The target was a DUF370 domain-containing protein from Eubacteriales.

Target sequence: MFLHLGGDIMVNTRDVIAILDVESVLDSRHSRNFISKQEKEGSIIRITDEETRSFVITEKSEGRRKKKNSVRQIKVYYSPISASTLQKRADLLIRSFSHTSSTNKEQNINI

Starting minibinder sequence: DIYIRIAKEIFNLVIDYAQAEGKERRRIYRKLDRRVKQIEELQRKDPALKSKGVRVQENKKGFFILFFPGPLKNQ

Modelled complex:
């Protein structure tokens, strides 16, 4: 399932870990430091020249067949679409009426 | 306001989770899971809180996706 973040950019919803309102990110030193780090590492993807409304944090494993040297890759997208709108789109995409919404969490499935 | 404090903690935890690996990542996830459950209980008791803070949705990997649809402010 793919979530449209603006422009021509789509991400797989299974790779998304958080969608953050722009003001919330800018209002905290903790998150500003995180963003600065990602900028230095080249992990930022700017979608358009339009005003940023949300930050979308994704995670993928890189080099998945390179034995134990697999590295998680974090990317942060600057989206012109509000976090509220993205939440509604994601809800429609993920609502398969699956019962995986139980409290039985299967985190750490080797990411 | 306890709701806003928990929501801000969740916000910081997800940022830590994104950067963590191994044992530390699992430790952060457990804290995150506990706080998410607290927020969901508060939202169940007072649905108006859903418009003021974090929304939670599970993806197919069993991760929860954390949505902060607007600023975390006291009113």
């Amino acid at each position: 399932m793919f979530l449209h973040l603006g422009g021509d950019i789509m991400v797989n919803t299974r790779d998304v870990i958080a969608i953050l309102d722009v003001e919330s990110v800018l209002d905290s030193r903790h998150s500003r430091n995180f963003i600065s780090k990602q900028e230095k590492e080249g992990s930022i993807i700017r979608i358009t020249d339009e005003e940023t409304r949300s930050f979308v944090i994704t995670e993928k494993s890189e080099g998945r067949r390179k034995k134990k040297n697999s590295v998680r890759q974090i990317k942060v997208y600057y989206s012109p679409i509000s976090a509220s709108t993205l939440q509604k789109r994601a809800d429609l995409l993920i609502r398969s009426f699956s019962h995986t919404s139980s409290t039985n969490k299967e985190q750490n499935i080797n990411i | 306001d306890i709701y806003i404090r928990i929501a801000k903690e969740i916000f910081n935890l997800v940022i830590d989770y994104a950067q963590a690996e191994g044992k530390e990542r699992r430790r952060i996830y457990r804290k995150l899971d506990r706080r998410v459950k607290q927020i969901e209980e508060l939202q169940r008791k007072d649905p108006a809180l859903k418009s003021k803070g974090v929304r939670v949705q599970e993806n197919k990997k069993g991760f929860f996706i954390l949505f902060f649809p607007g600023p975390l402010k006291n009113q």

All structures and binding outcomes described here were predicted, and no affinity measurement supports them.

## Design 1

The binder mutations F11->V, I15->W and L72->H were expected to reduce affinity sharply. In the first helix, F11 had packed against target L20, S24, V25 and S31, whereas valine reached only L20. W15 extended its reach to target L20, I35 and I57, and H72 made no lasting contact. The binder shifted and its F68 lost a backbone bond to target I19, so the larger tryptophan may have disturbed the fit. The starting sequence remained the template for further mutation.

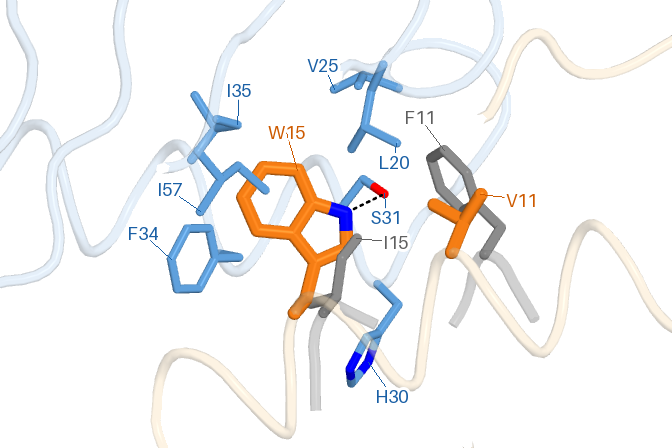
I15->W and F11->V near target L20, H30, S31 and F34, with old side chains in gray, new ones in orange and target residues in blue. In every panel, a dashed line is a polar contact in that particular model; the text counts only contacts that most of the models share.

## Design 2

With I65->V and L72->V, the modelled interaction became weaker. Both original residues, in the second strand and the final loop respectively, had only grazed the target. Binder G70 lost its backbone hydrogen bond to target S24, suggesting an indirect effect on the loop.

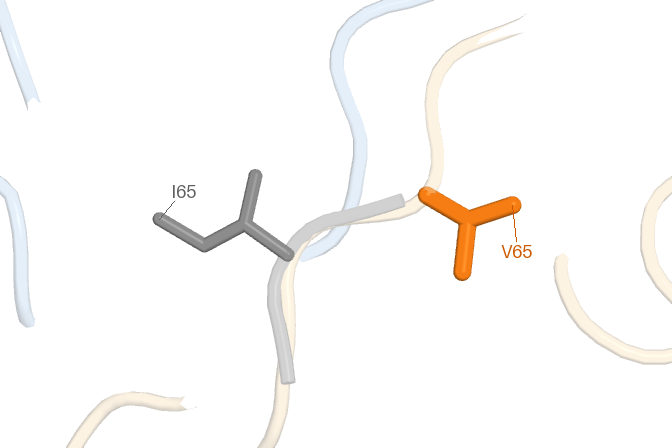
I65->V, with the old binder laid onto the new pose and no target residue near enough to draw.

## Design 3

L72->R alone was expected to give a weaker binder. Arginine found no stable partner, the bond from binder G70 to target S24 was again lost, and binder K61 left target R14. Leucine may have helped position the loop, although its own faint contact did not explain the result.

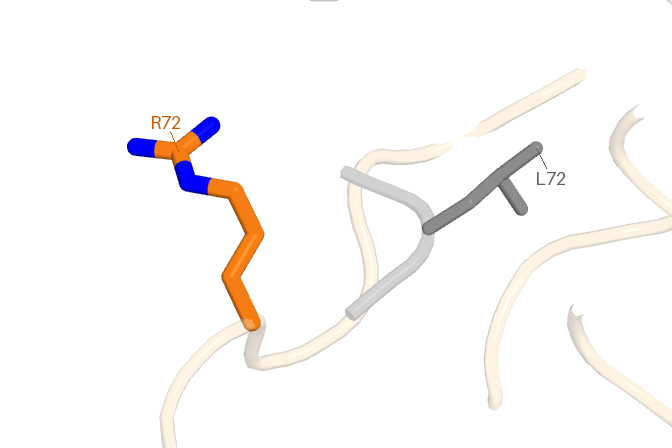
L72->R, with the old binder superimposed on the new pose and no target residue close enough to show.

## Design 4

K60->E and P69->K were expected to enhance affinity, and this design became the template. The loop residue K60 had touched only target M1. Glutamate hydrogen-bonded to target T13 and the backbone of M1 and R14, and also packed against F97. An acid plausibly suited the neighbourhood of R14 better than a lysine. K69 kept the proline's contact with target S84 and added Q87, so either mutation could have contributed.

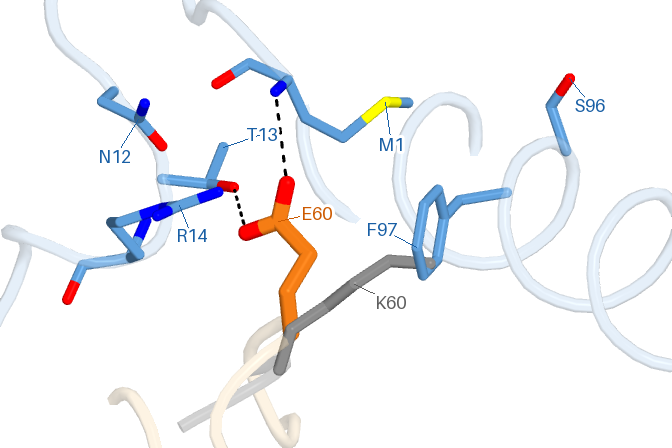
K60->E beside target M1, T13, R14 and F97.

## Design 5

The combination R55->W, F68->W and P71->L weakened the modelled interaction. W55 spread from target Q87 onto A90, D91 and I94. However, F68 had paired its backbone with target I19 and D21 and packed against L20, and tryptophan kept none of this. L71 also lost the proline's contact with target E23. The broader contact at position 55 apparently could not compensate.

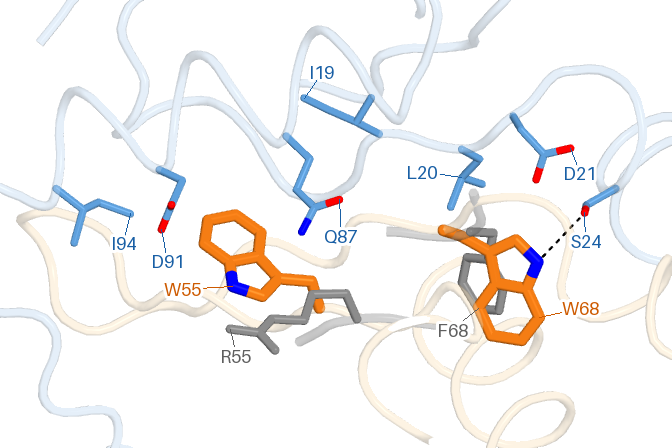
F68->W and R55->W with target I19, L20, D21, Q87, D91 and I94.

## Design 6

L66->V was expected to produce a stronger binder and was carried forward. L66 had formed backbone hydrogen bonds with I17 and I19 of the target strand, whereas valine packed against target I19, A83 and Q87. The binder's second strand appeared to slip by one residue: F67 took over the pairing with target I19 and D21, and F68 moved onto A83, S84 and Q87. Binder F64 also gained target V16. Valine favors extended strands and may have stabilized this new register.

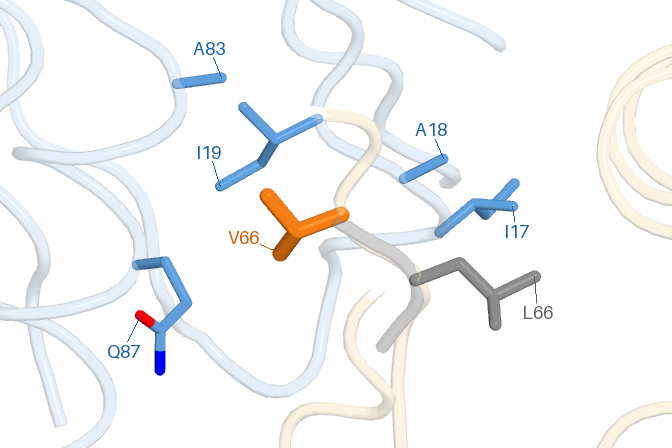
L66->V among target I17, A18, I19, A83 and Q87.

## Design 7

After V14->L and F68->Y, the modelled interaction was much weaker. L14 packed against target A18, which valine had only brushed, while Y68 retained target A83 and S84 but lost Q87. Binder F64 left target A90, and binder K73 lost its salt bridge to target D27. Both side chains had grown, so crowding was possible, but the contacts did not clearly account for so large a decline.

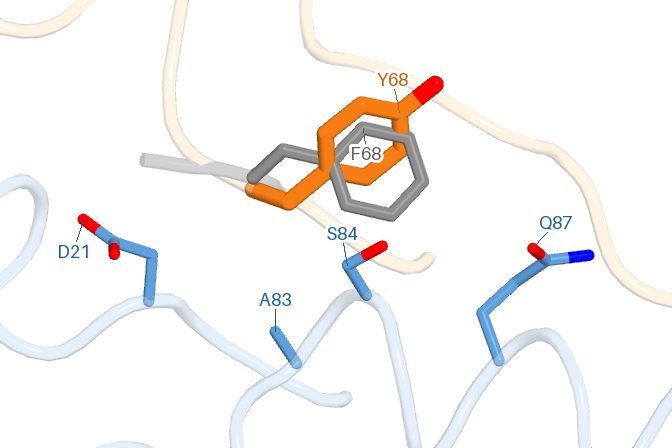
F68->Y next to target D21, A83, S84 and Q87.

## Design 8

A18->R, Q57->T and V66->S were expected to reduce affinity greatly. Binder A18 had rested against target F34, with a backbone bond to R72. Arginine instead reached target R14, D15 and I17 and formed a salt bridge with E59. T57 and S66 each hydrogen-bonded to target Q87 but gave up their predecessors' packing. The binder moved, taking F11 off target L20, S24 and S31, and the new polar bonds seemed a poor exchange.

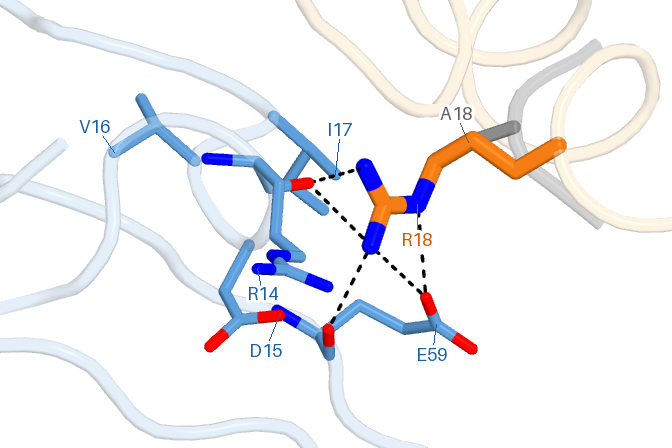
A18->R near target R14, D15, I17 and E59, with the old binder laid onto the new pose.

## Design 9

A much weaker binder was expected from D16->S, E58->D and F67->E. Serine preserved the hydrogen bond to target H30, but the shorter D58 lost target I94. F67 had paired with the target strand and covered L20, whereas glutamate lay against target A83 and S84 in a shifted pose. A charged side chain was probably ill suited to the hydrophobic site at L20.

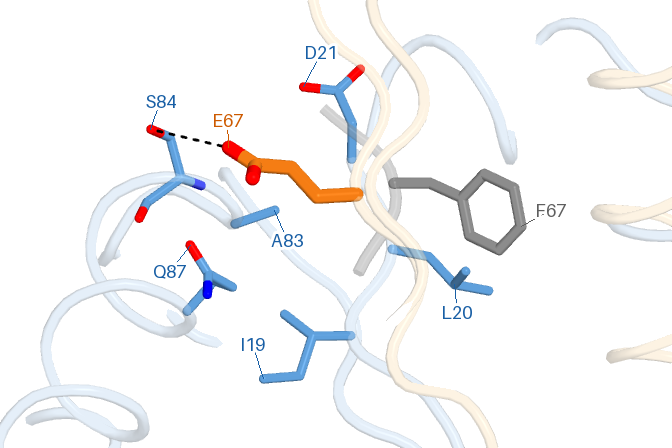
F67->E with target I19, L20, D21, A83 and S84.

## Design 10

F11->I, K61->R and F67->Y made the modelled interaction far weaker. Isoleucine only skimmed the surface that F11 had covered. R61 formed salt bridges with target D15 and E59, but Y67 lost the backbone pairing and the contact with target L20, packing against I19 and Q87 instead. The added salt bridges evidently did not offset the other changes.

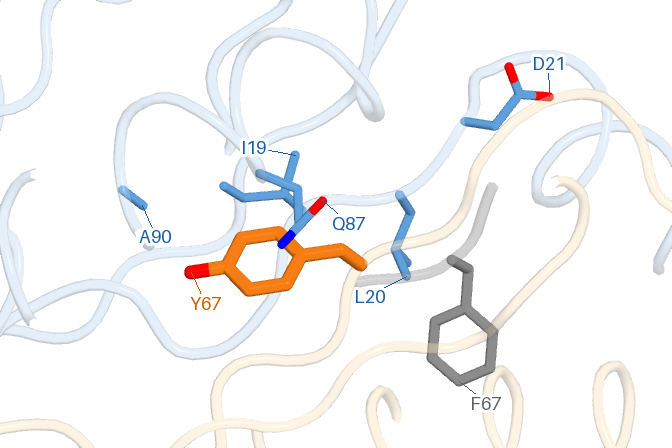
F67->Y among target I19, L20, D21, Q87 and A90.

## Design 11

A18->R, Q19->L and F67->Y were expected to reduce affinity severely, and no reliable binding pose emerged. In the template, binder A18 and Q19 had both touched target F34, while F67 paired with the target strand. The new contacts could not be interpreted, although A18->R and F67->Y had each appeared in an earlier design predicted to bind much more weakly.

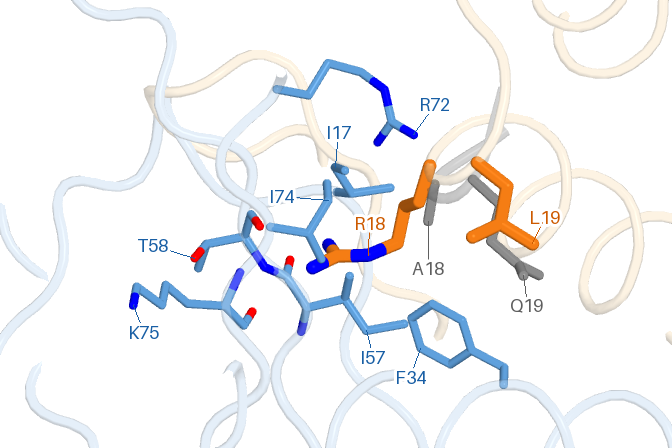
A18->R and Q19->L laid onto the earlier design's pose, near target I17, F34, I57 and R72.

## Design 12

The design carrying F11->L, Q57->R and F67->K was expected to be a far weaker binder. Leucine kept target L20 but lost S24 and S31, and R57 abandoned target Q87, A90 and D91. K67 touched only target A83, while the backbone pairing with I19 passed to binder V66. As with the other replacements of F67, the strand seemed to have lost its register.

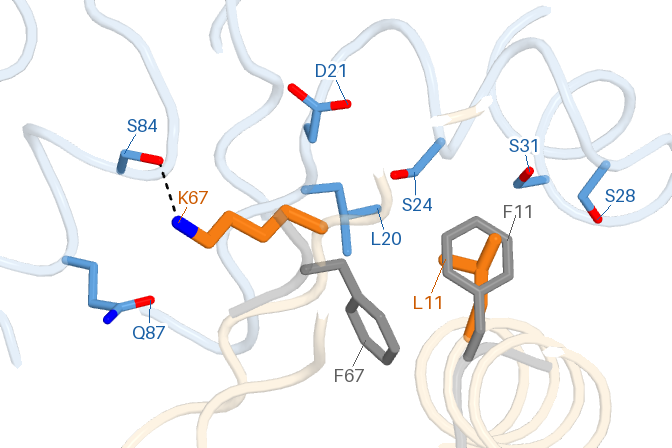
F11->L and F67->K with target L20, D21, S24, S31 and S84.

## Design 13

R55->E, in the first strand, weakened the modelled interaction. Glutamate still packed against target Q87, but binder Q57 lost its hydrogen bond to target D91. Placing a negative charge near that aspartate may have been unfavorable.

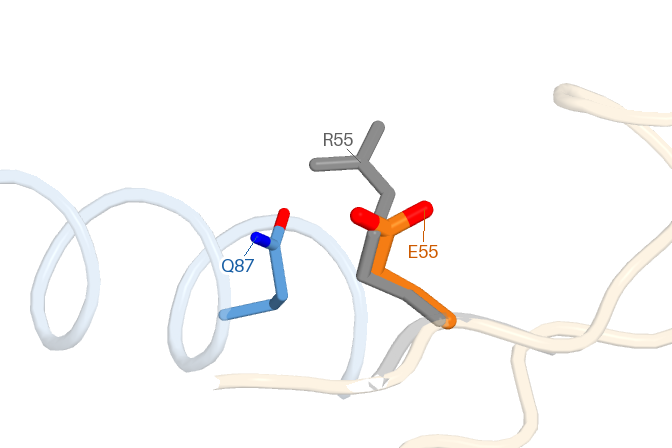
R55->E beside target Q87.

## Design 14

I4->V and V66->P were expected to lower affinity. Position 4 made no sustained target contact with either residue. Proline exchanged the valine's packing against target I19, A83 and Q87 for contact with A18 and a backbone bond to I19, and binder F64 left target V16. Proline lacks a backbone amide hydrogen and fits strands poorly, which may explain the altered pose.

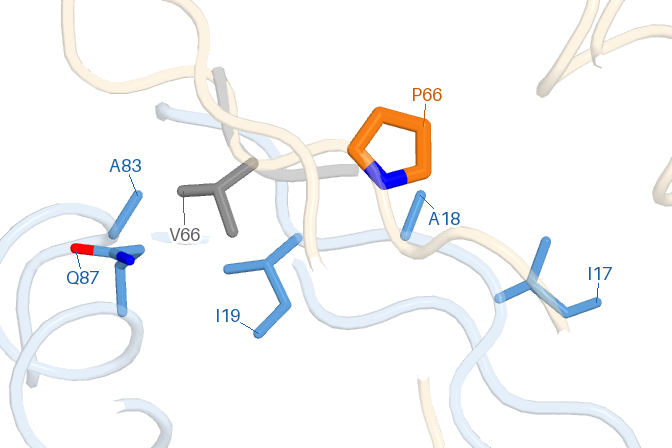
V66->P among target I17, A18, I19, A83 and Q87.

## Design 15

With N59->M, a weaker binder was expected. The loop asparagine had hydrogen-bonded to the backbone of target T13. Methionine still touched T13 and added A90 and I94, but its side chain could not supply that bond, and binder Q57 lost its bond to target D91. A specific polar contact seemed more valuable here than extra hydrophobic surface.

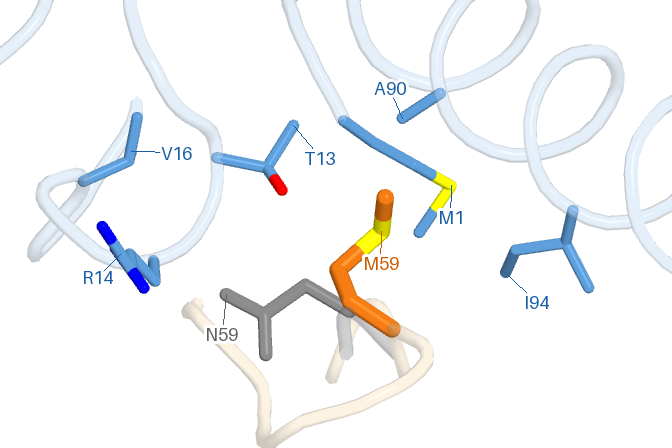
N59->M near target T13, R14, V16, A90 and I94.

## Design 16

Y17->L left the modelled interaction essentially unchanged and was not adopted at this point. In the first helix, tyrosine had packed against target I17, whereas leucine engaged target R72 through its backbone. The aromatic ring therefore appeared dispensable.

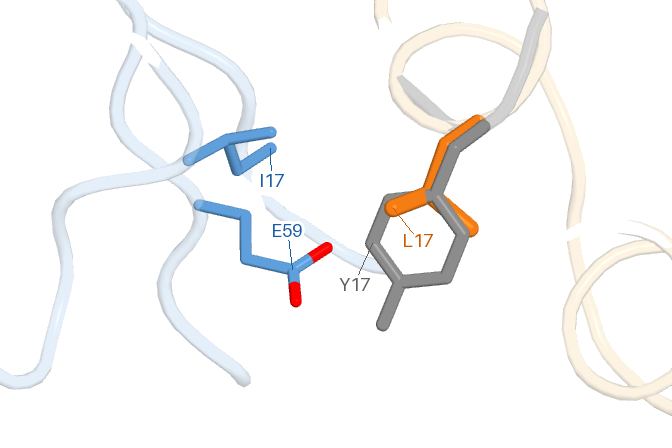
Y17->L beside target I17 and E59.

## Design 17

Together, Y17->L, V36->A and Q57->L were expected to enhance affinity, and this design became the template. L17 again made a backbone bond to target R72, and position 36 remained off the interface. L57 gave up the glutamine's hydrogen bonds to target Q87 and D91 but kept its packing against A90 and D91, while binder R55 gained a salt bridge to D91. Leucine may have freed the aspartate for this partner. Since Y17->L had been neutral alone, the gain probably involved Q57->L or V36->A, though neither was tested separately.

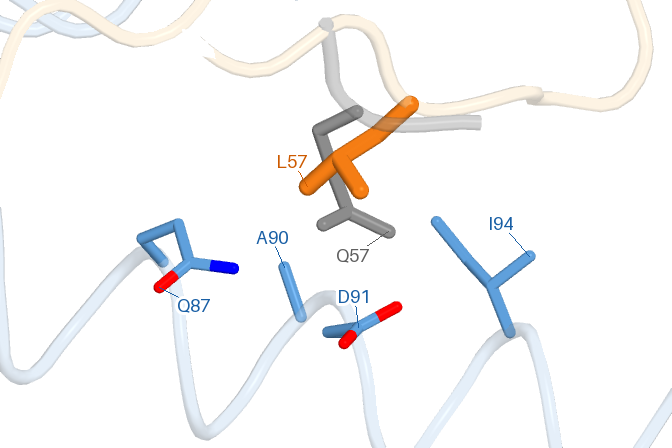
Q57->L against target Q87, A90, D91 and I94.

## Design 18

L17->K was expected to leave affinity about the same, and the template was retained. Lysine kept the backbone bond to target R72 and added a salt bridge with target E59. Any benefit may have been offset by the cost of desolvating the charges.

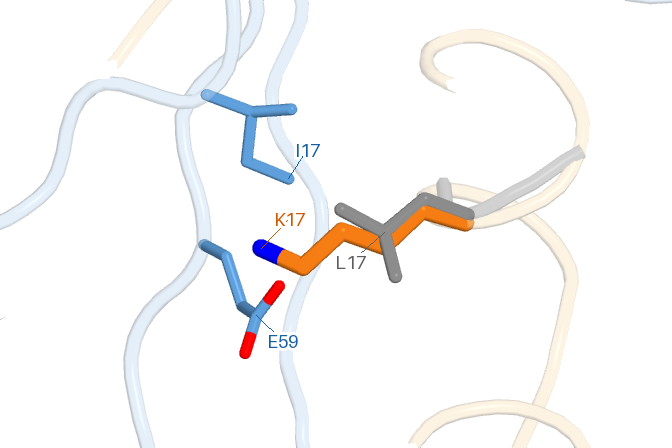
L17->K beside target I17 and E59.

## Requirements of the target

Design 17 was the best overall. It combined Y17->L, V36->A, Q57->L, K60->E, L66->V and P69->K, had a confidently modelled interface, and was expected to be a much stronger binder than the starting sequence.

Final sequence: DIYIRIAKEIFNLVIDLAQAEGKERRRIYRKLDRRAKQIEELQRKDPALKSKGVRVLENEKGFFIVFFKGPLKNQ

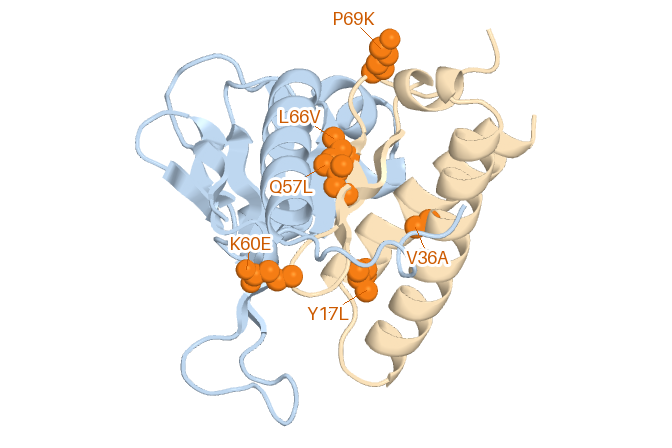
The final complex, with the target in pale blue, the binder in pale orange and side chains differing from the start as orange spheres.

The predictions favored a binder strand running along the target's I17 to D21 segment, with binder I65 and F67 providing the backbone pairing. Between them, valine at 66 packed against target I19 and Q87. Phenylalanines flanked this strand, with binder F64 on target V16, I17, I19 and I94, F67 on L20, and F68 on A83 and S84. In the first helix, binder F11 covered target L20, S24 and S31, while I15 and a small A18 met target F34. Every design that replaced F11, F67 or F68 was predicted to bind more weakly, although all carried other mutations too.

Around this core, the predictions favored a positive residue at binder position 55 near target D91, with leucine beside it at 57, a hydrogen-bonding asparagine at 59 for target T13, and glutamate at 60 facing target R14. Position 17 tolerated aromatic, aliphatic and basic side chains. The models argued against an acid at 55, methionine at 59 and arginine at 72, and less directly against arginine at 18 and serine or proline at 66. New salt bridges did not rescue designs that had lost their hydrophobic packing or strand register.